Refining a nanobody against 5-proFAR isomerase

The target is a bacterial 5-proFAR isomerase, an enzyme of histidine biosynthesis. All structures and binding effects described here come from computational prediction, not experiment.

Target sequence: MEFRPCIDIHNGKVKQIVGGSLKDAGDQATENFVAEQDAAYFAKLYQKEGIKGGHIILLNPVSSEYYKATREQAEHALRAYPGGLQIGGGVTAENAKEFLDAGASHVIVTSYVFRDGKINYDNLKRLKAAVGREHLVLDLSCRKKEDTYYIVTDRWQKFTDEEVSTVLLDELSSYCDEFLIHAVDVEGKAKGIEKELVKMLGEWGKIPVTYAGGVGSFEDLLELKKLGNNRLNVTIGSALDLFGGPMAYDKVLQYMKKE

Starting nanobody: QVQLQESGGGLVQAGGSLRLSCAASGRTSDIDDMGWFRQAPGKEREFVATVDLSTGSIVYADFVKGRFTLSRDNAKNMVYLQMNSLKPEDTAVYYCGAEVILSAASSDPYTVYWGQGTQVTVSS

A model of the two together, with the target as the first chain:
Amino acid sequence: MEFRPCIDIHNGKVKQIVGGSLKDAGDQATENFVAEQDAAYFAKLYQKEGIKGGHIILLNPVSSEYYKATREQAEHALRAYPGGLQIGGGVTAENAKEFLDAGASHVIVTSYVFRDGKINYDNLKRLKAAVGREHLVLDLSCRKKEDTYYIVTDRWQKFTDEEVSTVLLDELSSYCDEFLIHAVDVEGKAKGIEKELVKMLGEWGKIPVTYAGGVGSFEDLLELKKLGNNRLNVTIGSALDLFGGPMAYDKVLQYMKKE
Amino acid sequence: QVQLQESGGGLVQAGGSLRLSCAASGRTSDIDDMGWFRQAPGKEREFVATVDLSTGSIVYADFVKGRFTLSRDNAKNMVYLQMNSLKPEDTAVYYCGAEVILSAASSDPYTVYWGQGTQVTVSS
């Protein structure tokens, strides 16, 4: 199990965005975390510990007046840790190579492929042709409906007919080097992991899978390791002390080394 | 959901001033950015000014050139655009916009809510 840290950039600043469910927690105002440090600081922090496969997410669309500032932060981080980080946010076949040329190990693709309640296989083929499967991460979100996990699209608003199953993962794995899988119903919540999803992903285990959703404690990490057959990587966001959470970064690193 | 209501538009002579207001209601704690855009007849909607509600940072379009000032009242969930030294080319429908970011590292991480718009007409 490897730790996959994050660098989320919005309006030219490193932030940790608090999900809607945490903002729903009664009268308490829960604000986004805004880092004082720039993206390159975090890239160097991760490089110092030899951590690979962390990700940068661009949280501004290309049309945003902030996009240039956000893109510059990301490029500084990529140059600070060449080959060490993955990058996502608005990736298409047309722009994917630019991010690799800037120093990303992989591009992370979400809505270019997963959109309108469907998997766009034409766009997936275009990406594979543009940069090769060895540089692609497929970022998918899933939600449980009637005891089955389905891919969801369009800001988690649309169910697909695509079950997250070994058959689907086998098919999609021919296009990418890694999956990033978000458990939507628990993401941004410190209330535990999607156990049946984690178990299925760990049993599958044919290419690297990074799990995101519900990790808020070291007990959750232990459960992820056990149920995932020690095959799943983990993203920890708002729960890290780097971003105002309770889990100490140094203790997470020590936990990952003991394995 | 977020709902936005603009007010303060109208007819003004060149060189005059107007103050636009935008009231946000609904899930206002979800809003990450608020600002103003405008659309003249036959043209695309263009950026005027926005504020990052996490940092307080404000960005203006180049054509503003210090004539417009964006401000906010967090207690009332209000954003204002003070428009001074108005020119006929400022004539447009002005829209309030609010950006909401979903959890990071997911698909389409943002959505924008729009108000109905308020007409500003600057006569010579």
């Amino acid at each position: 199990m490897e730790f996959r840290p994050c660098i989320d950039i919005h309006n030219g600043k490193v932030k940790q965005i608090v999900g809607g469910s945490l903002k729903d927690a009664g009268d308490q105002a829960t604000e986004n975390f805004v880092a004082e440090q720039d993206a390159a600081y975090f890239a160097k922090l991760y490089q110092k510990e030899g951590i690979k496969g962390g990700h940068i997410i661009l949280l501004n669309p290309v049309s945003s007046e902030y996009y240039k500032a956000t893109r510059e932060q990301a490029e500084h981080a990529l140059r600070a840790y060449p080959g060490g980080l993955q990058i996502g946010g608005g990736v298409t076949a047309e722009n994917a190579k630019e991010f690799l040329d800037a120093g990303a190990s992989h591009v992370i693709v979400t809505s270019y492929v997963f959109r309108d309640g469907k998997i766009n296989y034409d766009n997936l083929k275009r990406l594979k042709a543009a940069v090769g499967r060895e540089h692609l991460v497929l970022d998918l979100s899933c939600r449980k409906k009637e005891d089955t996990y389905y891919i969801v699209t369009d800001r988690w608003q649309k169910f697909t007919d695509e079950e997250v199953s070994t058959v689907l993962l086998d098919e999609l794995s021919s296009y990418c080097d890694e999956f990033l899988i978000h458990a939507v119903d628990v993401e941004g919540k410190a209330k535990g992991i999607e156990k049946e999803l984690v178990k299925m992903l760990g049993e599958w285990g044919k290419i690297p899978v990074t799990y995101a959703g519900g990790v808020g404690s070291f007990e959750d990490l232990l459960e992820l390791k056990k149920l995932g057959n020690n095959r799943l990587n983990v993203t920890i966001g708002s729960a890290l002390d780097l971003f105002g959470g309770p889990m100490a970064y140094d203790k997470v690193l020590q936990y990952m080394k003991k394995e | 959901q977020v709902q936005l209501q603009e007010s303060g538009g109208g007819l003004v002579q060149a060189g005059g001033s107007l103050r636009l207001s935008c009231a946000a209601s609904g899930r206002t704690s979800d809003i990450d950015d608020m600002g103003w855009f405008r659309q003249a007849p036959g043209k695309e909607r263009e950026f005027v000014a926005t504020v990052d509600l996490s940092t307080g940072s404000i960005v203006y379009a180049d054509f503003v050139k210090g004539r417009f000032t964006l401000s906010r009242d967090n207690a009332k969930n209000m954003v204002y655009l003070q428009m001074n030294s108005l020119k006929p080319e400022d004539t447009a429908v002005y829209y309030c916009g609010a950006e909401v970011i979903l959890s990071a590292a997911s698909s389409d991480p943002y959505t924008v809510y729009w108000g109905q718009g308020t007409q500003v007409t600057v006569s010579s």

Residues are numbered sequentially along each chain, not by an antibody scheme. Initially, the nanobody's CDR1 forms salt bridges with target Lys23 and Asp24. CDR2 touches target Asn11, Lys15, Val34 and Tyr66, while framework Phe47 rests on target Glu65. CDR3 stretches across target His10, Leu59, Ser111, Arg155, Trp156 and His182. This is the first working design, and each round mutates the best design so far.

Round 1. Mutating threonine 50 to tyrosine, serine 106 to arginine and tyrosine 110 to histidine is predicted to impair binding severely. Thr50 in CDR2 lay against target Tyr66. In CDR3, Ser106 grazed target Thr110, Asp139 and His182, and Tyr110 covered target Leu59 to Pro61. The variant has no reliable pose, so crowding by the larger residues is only a possibility. The starting design stays.

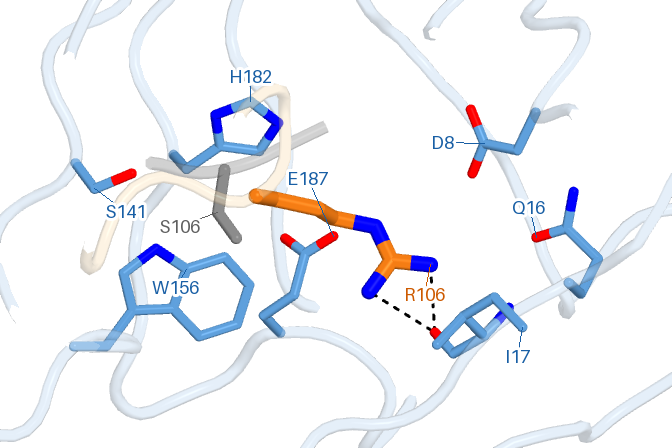
Serine 106 to arginine near target Asp8, Trp156 and His182, with the old side chain gray, the new one orange and target residues blue. These views use one predicted model apiece and draw its polar contacts as dashes; the text counts only contacts that most of the models share.

Round 2. Changing aspartate 33 to asparagine, valine 59 to isoleucine and alanine 105 to threonine brings a predicted gain. Asn33 in CDR1 keeps the hydrogen bond to target Asn11 but drops the one to His10. The longer Ile59 in CDR2 reaches target Glu65 as well as Tyr66. Where Ala105 bonded to target His182 through its backbone, Thr105 uses its side chain and also packs there, although neighboring Ala104 leaves target Asp8. Fuller packing may explain the gain, and all three mutations enter the working design.

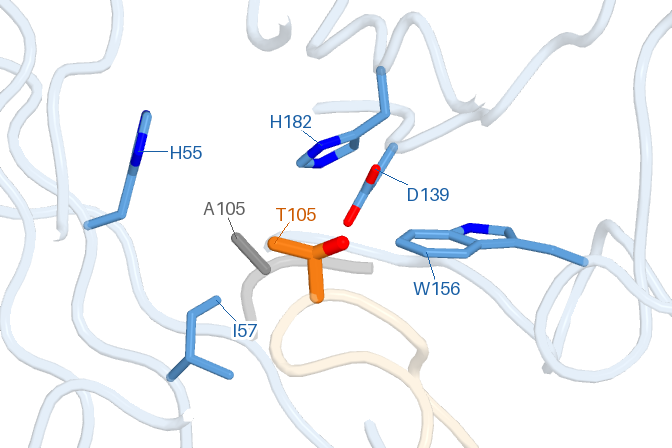
Alanine 105 to threonine, with target Asp139, Trp156 and His182.

Round 3. Threonine 55 to aspartate, isoleucine 59 to valine and threonine 105 to serine leave predicted binding about the same. Asp55 in CDR2 trades packing on target Val34 for a salt bridge with Lys13, which binder Asp52 and Ser57 now also engage. Val59 loses target Glu65, and Ser105 holds His182 only through its backbone. New polar contacts may offset lost packing. None of these mutations is kept.

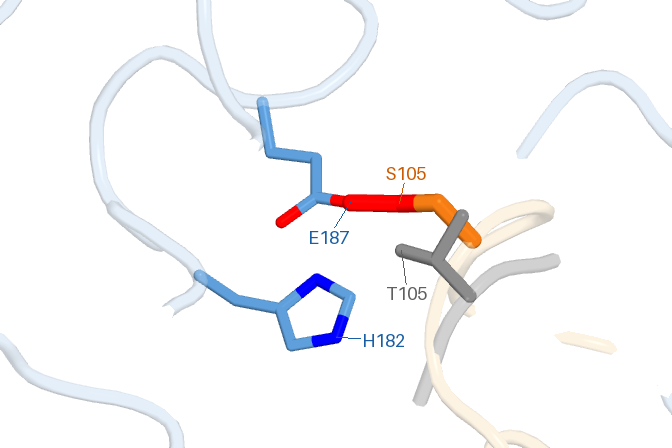
Threonine 105 to serine beside target His182 and Glu187, with the old binder laid onto the new pose.

Round 4. A large predicted loss follows serine 106 to proline and tyrosine 110 to arginine. Ser106 only brushed target Thr110, while Tyr110 rested on target Pro61. No dependable pose emerges. Proline may restrict CDR3's shape, and arginine may be a poor partner for the nonpolar ring of Pro61. Both are discarded.

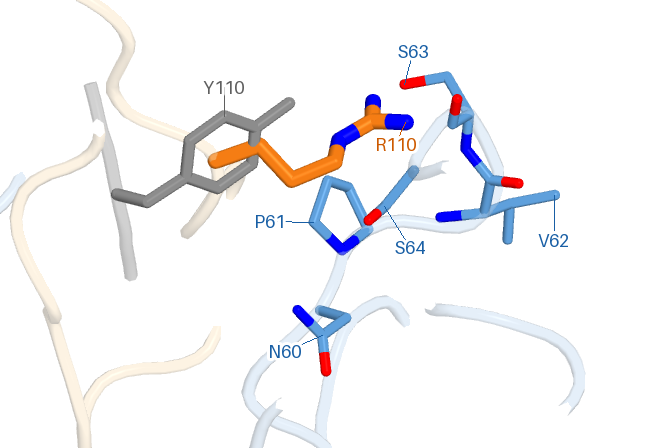
Tyrosine 110 to arginine, overlaid on the earlier pose near target Asn60 and Pro61.

Round 5. Serine 29 to tyrosine, serine 106 to tryptophan and aspartate 108 to tyrosine are predicted to impair binding sharply. Ser29 in CDR1 bonded to target Lys23 through its backbone, Ser106 sat lightly by target Thr110, and Asp108 in CDR3 formed a salt bridge with target Arg155. The mutations remove that charge pair and add considerable bulk, but without a credible pose the cause stays open. The working design stands.

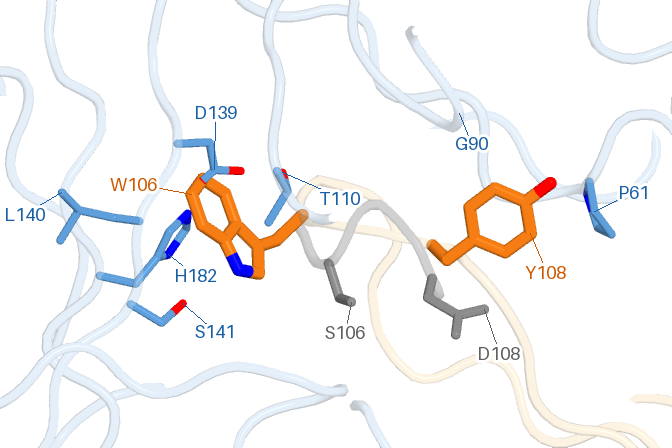
Serine 106 to tryptophan and aspartate 108 to tyrosine, overlaid on the earlier pose near target Thr110, Asp139 and His182.

Round 6. Serine 103 to arginine and proline 109 to glycine, both in CDR3, are predicted to improve binding. Ser103 packed against target Trp156, whereas Arg103 just skims Gln16 and Ile17. Gly109 gives up proline's contact with target Leu59. Binder Thr105 gains packing on Trp156 but loses its hydrogen bond to His182. These contacts do not explain the gain, though glycine may let the loop settle differently. Both mutations carry forward.

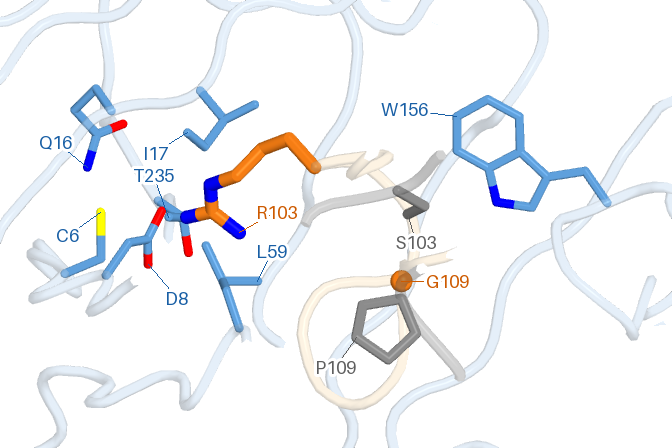
Serine 103 to arginine and proline 109 to glycine, with target Gln16, Ile17, Leu59 and Trp156.

Round 7. With aspartate 32 to glutamate and asparagine 33 to tyrosine, the predicted loss is large. In CDR1, Asp32 hydrogen-bonded to target Asn32, and Asn33 to target His10 and Asn11. The variant cannot be placed with confidence. An aromatic ring may fit badly where a short amide served this polar patch. Neither mutation is retained.

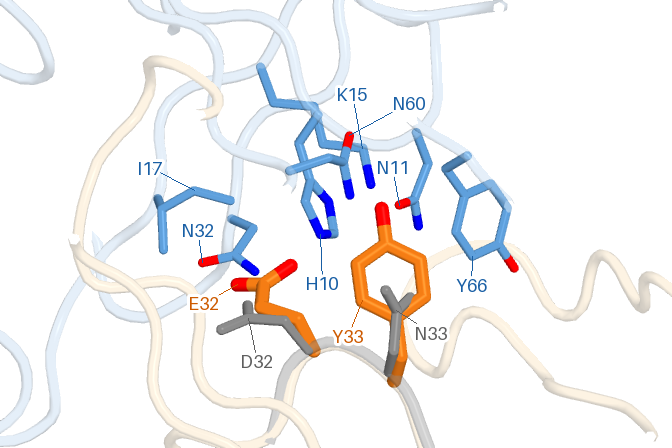
Asparagine 33 to tyrosine and aspartate 32 to glutamate, overlaid on the earlier pose near target His10, Asn11 and Asn32.

Round 8. Aspartate 32 to phenylalanine and isoleucine 101 to serine give a steep predicted loss. Phe32 replaces the hydrogen bond to target Asn32 with packing on Ile17, Gly19, Gly20 and Asn32. Ile101 in CDR3 lay against target His10, Ile17 and Leu59, but Ser101 offers only a backbone hydrogen bond to Arg155. Binder Thr28 gains contacts with target Leu22 to Asp24 as Ser29 releases Lys23. The additions apparently cannot replace the lost hydrogen bond and hydrophobic packing, and the variant is dropped.

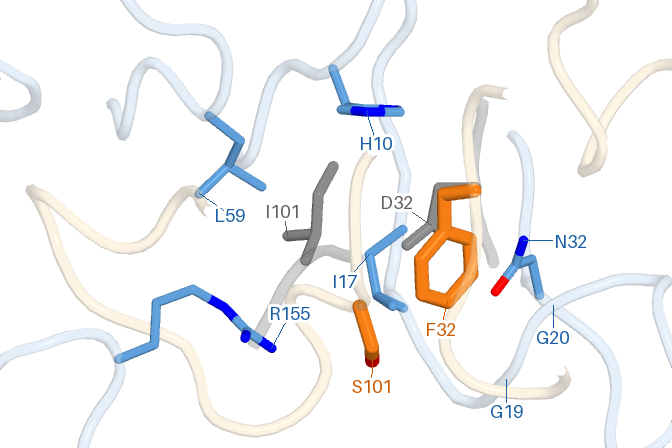
Aspartate 32 to phenylalanine and isoleucine 101 to serine, with target His10, Ile17, Asn32 and Arg155.

Round 9. Arginine 27 to aspartate, aspartate 32 to serine and aspartate 52 to tyrosine are predicted to impair binding greatly. Arg27 in CDR1 only skirted target Gly20 and Ser21, and Asp32 bonded to target Asn32. Asp52 in CDR2 made a hydrogen bond to target Asn11 and a salt bridge with Lys15. No trustworthy pose remains, and losing that charge pair is one plausible cause. The working design is unchanged.

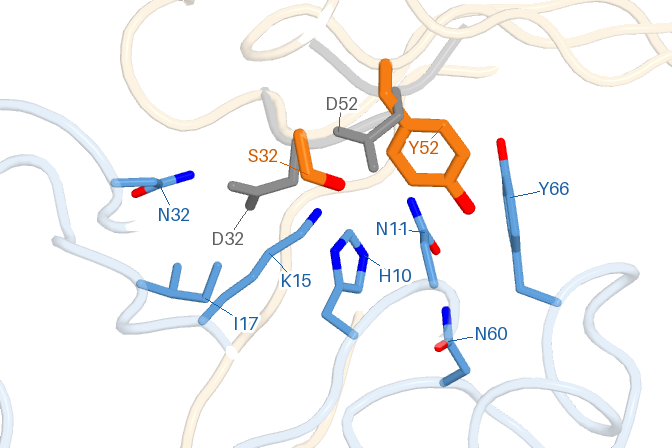
Aspartate 52 to tyrosine and aspartate 32 to serine, overlaid on the earlier pose near target Asn11, Lys15 and Asn32.

Round 10. Aspartate 52 to tryptophan and serine 106 to leucine produce a major predicted loss. Tryptophan cannot reproduce Asp52's pairing with target Lys15, and leucine lacks the hydroxyl with which Ser106 bonded to target Asp139. Either could account for the unresolved pose, so both are set aside without a single culprit.

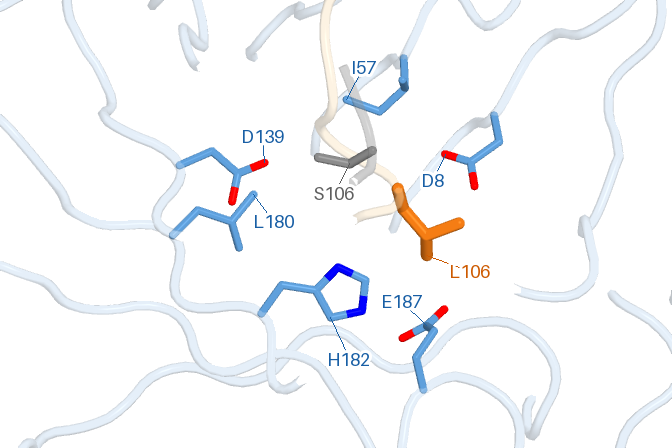
Serine 106 to leucine among target Ile57, Asp139 and His182.

Round 11. Arginine 103 to tyrosine, tyrosine 110 to isoleucine and valine 112 to tyrosine, all in CDR3, yield a predicted gain. Unlike the loosely placed arginine, Tyr103 packs against target Ser21, Arg155 and Trp156 and hydrogen-bonds to the backbone of the latter two. Position 110 moves from target Pro61 to Leu59, a natural partner for isoleucine. Tyr112 takes over Pro61, whereas valine had no lasting contact. The pose shifts, bringing binder Asn33 onto target Tyr66, Phe37 onto Glu65 and Ala104 onto Ile17. Broader packing probably helps, and all three join the working design.

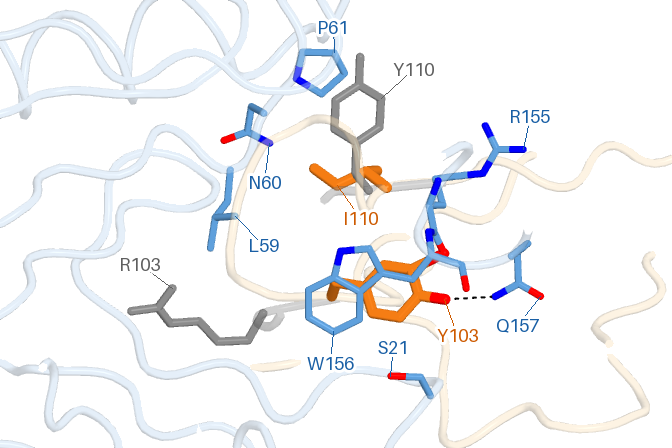
Arginine 103 to tyrosine and tyrosine 110 to isoleucine, with target Ser21, Leu59, Arg155 and Trp156.

Round 12. Threonine 105 to tyrosine, serine 106 to arginine and aspartate 108 to lysine are predicted to impair binding heavily. Thr105 nestled against target Trp156, His182 and Glu187, Ser106 lightly touched target Ile57 to Leu59 and Thr110, and Asp108 hydrogen-bonded to target Ser111. The pose becomes uncertain, perhaps because the larger residues lack room or lysine cannot accept those hydrogen bonds. None is adopted.

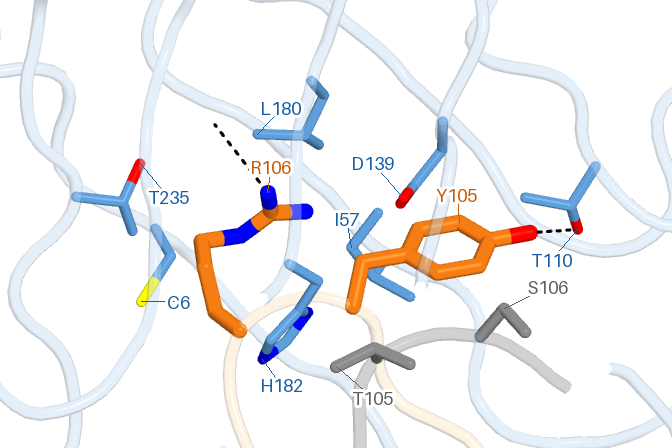
Threonine 105 to tyrosine and serine 106 to arginine, with target Ile57, Thr110, Asp139 and His182.

Round 13. Aspartate 52 to glutamate and threonine 111 to isoleucine cause a large predicted loss. Asp52 held target Asn11 and Lys15, and Thr111 in CDR3 leaned on target Arg155. No convincing pose is found. Glutamate preserves the charge, so side-chain length may matter at 52, although Ile111 could equally be responsible. The working design stays.

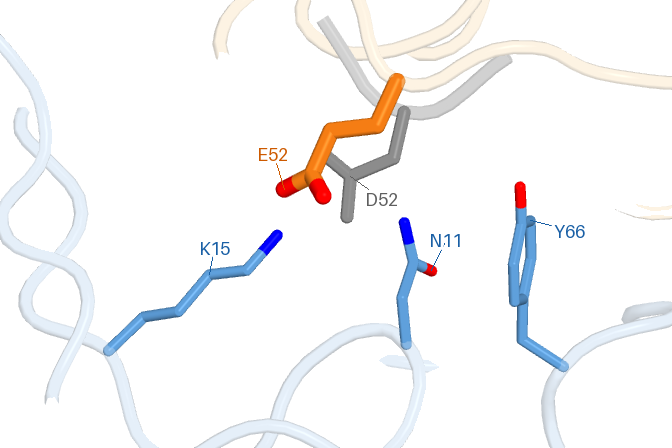
Aspartate 52 to glutamate, overlaid on the earlier pose near target Asn11, Lys15 and Tyr66.

Round 14. Aspartate 32 to glutamate and tyrosine 103 to arginine make little difference to predicted binding. Glu32 keeps the hydrogen bond to target Asn32, which points toward Tyr33 as the problem in round 7. Arg103 retains only the packing on target Trp156, while binder Glu99 gains packing on target His10. Tyrosine's extra contacts therefore seem dispensable in this combination. Neither mutation is kept.

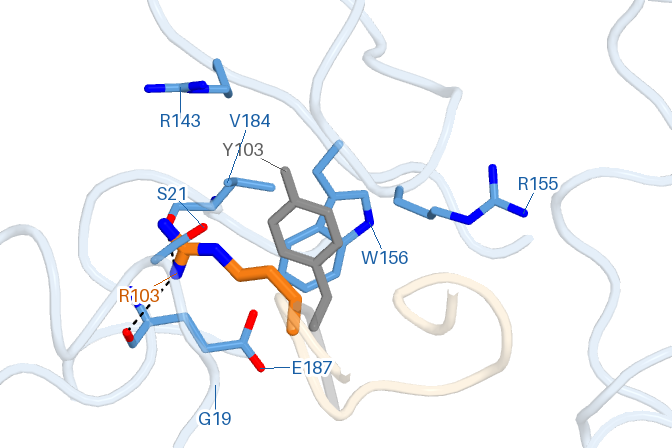
Tyrosine 103 to arginine, with target Ser21, Arg155 and Trp156.

The best design is the one from round 11. It carries Asn33, Ile59, Tyr103, Thr105, Gly109, Ile110 and Tyr112, has a confidently modelled interface and is predicted to bind far better than the start.

Final nanobody: QVQLQESGGGLVQAGGSLRLSCAASGRTSDIDNMGWFRQAPGKEREFVATVDLSTGSIIYADFVKGRFTLSRDNAKNMVYLQMNSLKPEDTAVYYCGAEVILYATSSDGITYYWGQGTQVTVSS

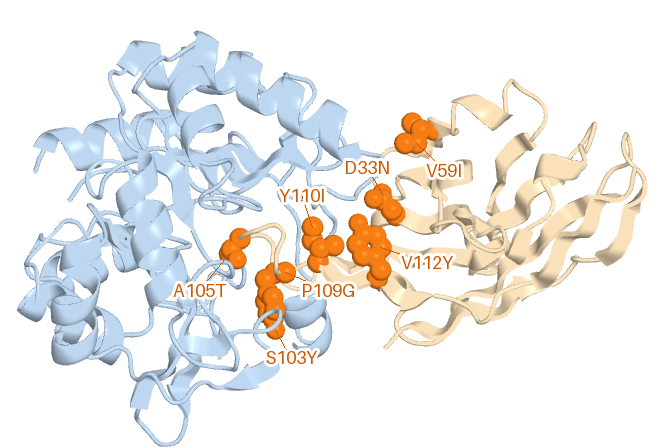
The final complex, with the target pale blue, the binder pale orange and side chains that differ from the start as orange spheres.

Because mutations always came in groups, the lessons for single positions are inferences. Around target His10, Asn11, Lys15 and Asn32, the predictions favor polar binder residues: aspartate at 52, asparagine or aspartate at 33, and an acid at 32. They favor packing from Ile101 on target His10 and Ile17, Ile110 on Leu59, Tyr112 on Pro61, and isoleucine or valine at 59 on Tyr66. Tyrosine or arginine at 103 suits target Trp156. Small residues at 105 and 106 suit the region around target His182 and Asp139, and Asp108 supplies hydrogen bonds to target Ser111.

The predictions argue against aromatic residues at 32 or 33, serine at 101, histidine or arginine at 110, and replacing Asp52, Ser106 or Asp108. Every variant that altered Ser106 brought a large predicted loss, so a sparsely contacting residue is not necessarily a free place to add bulk.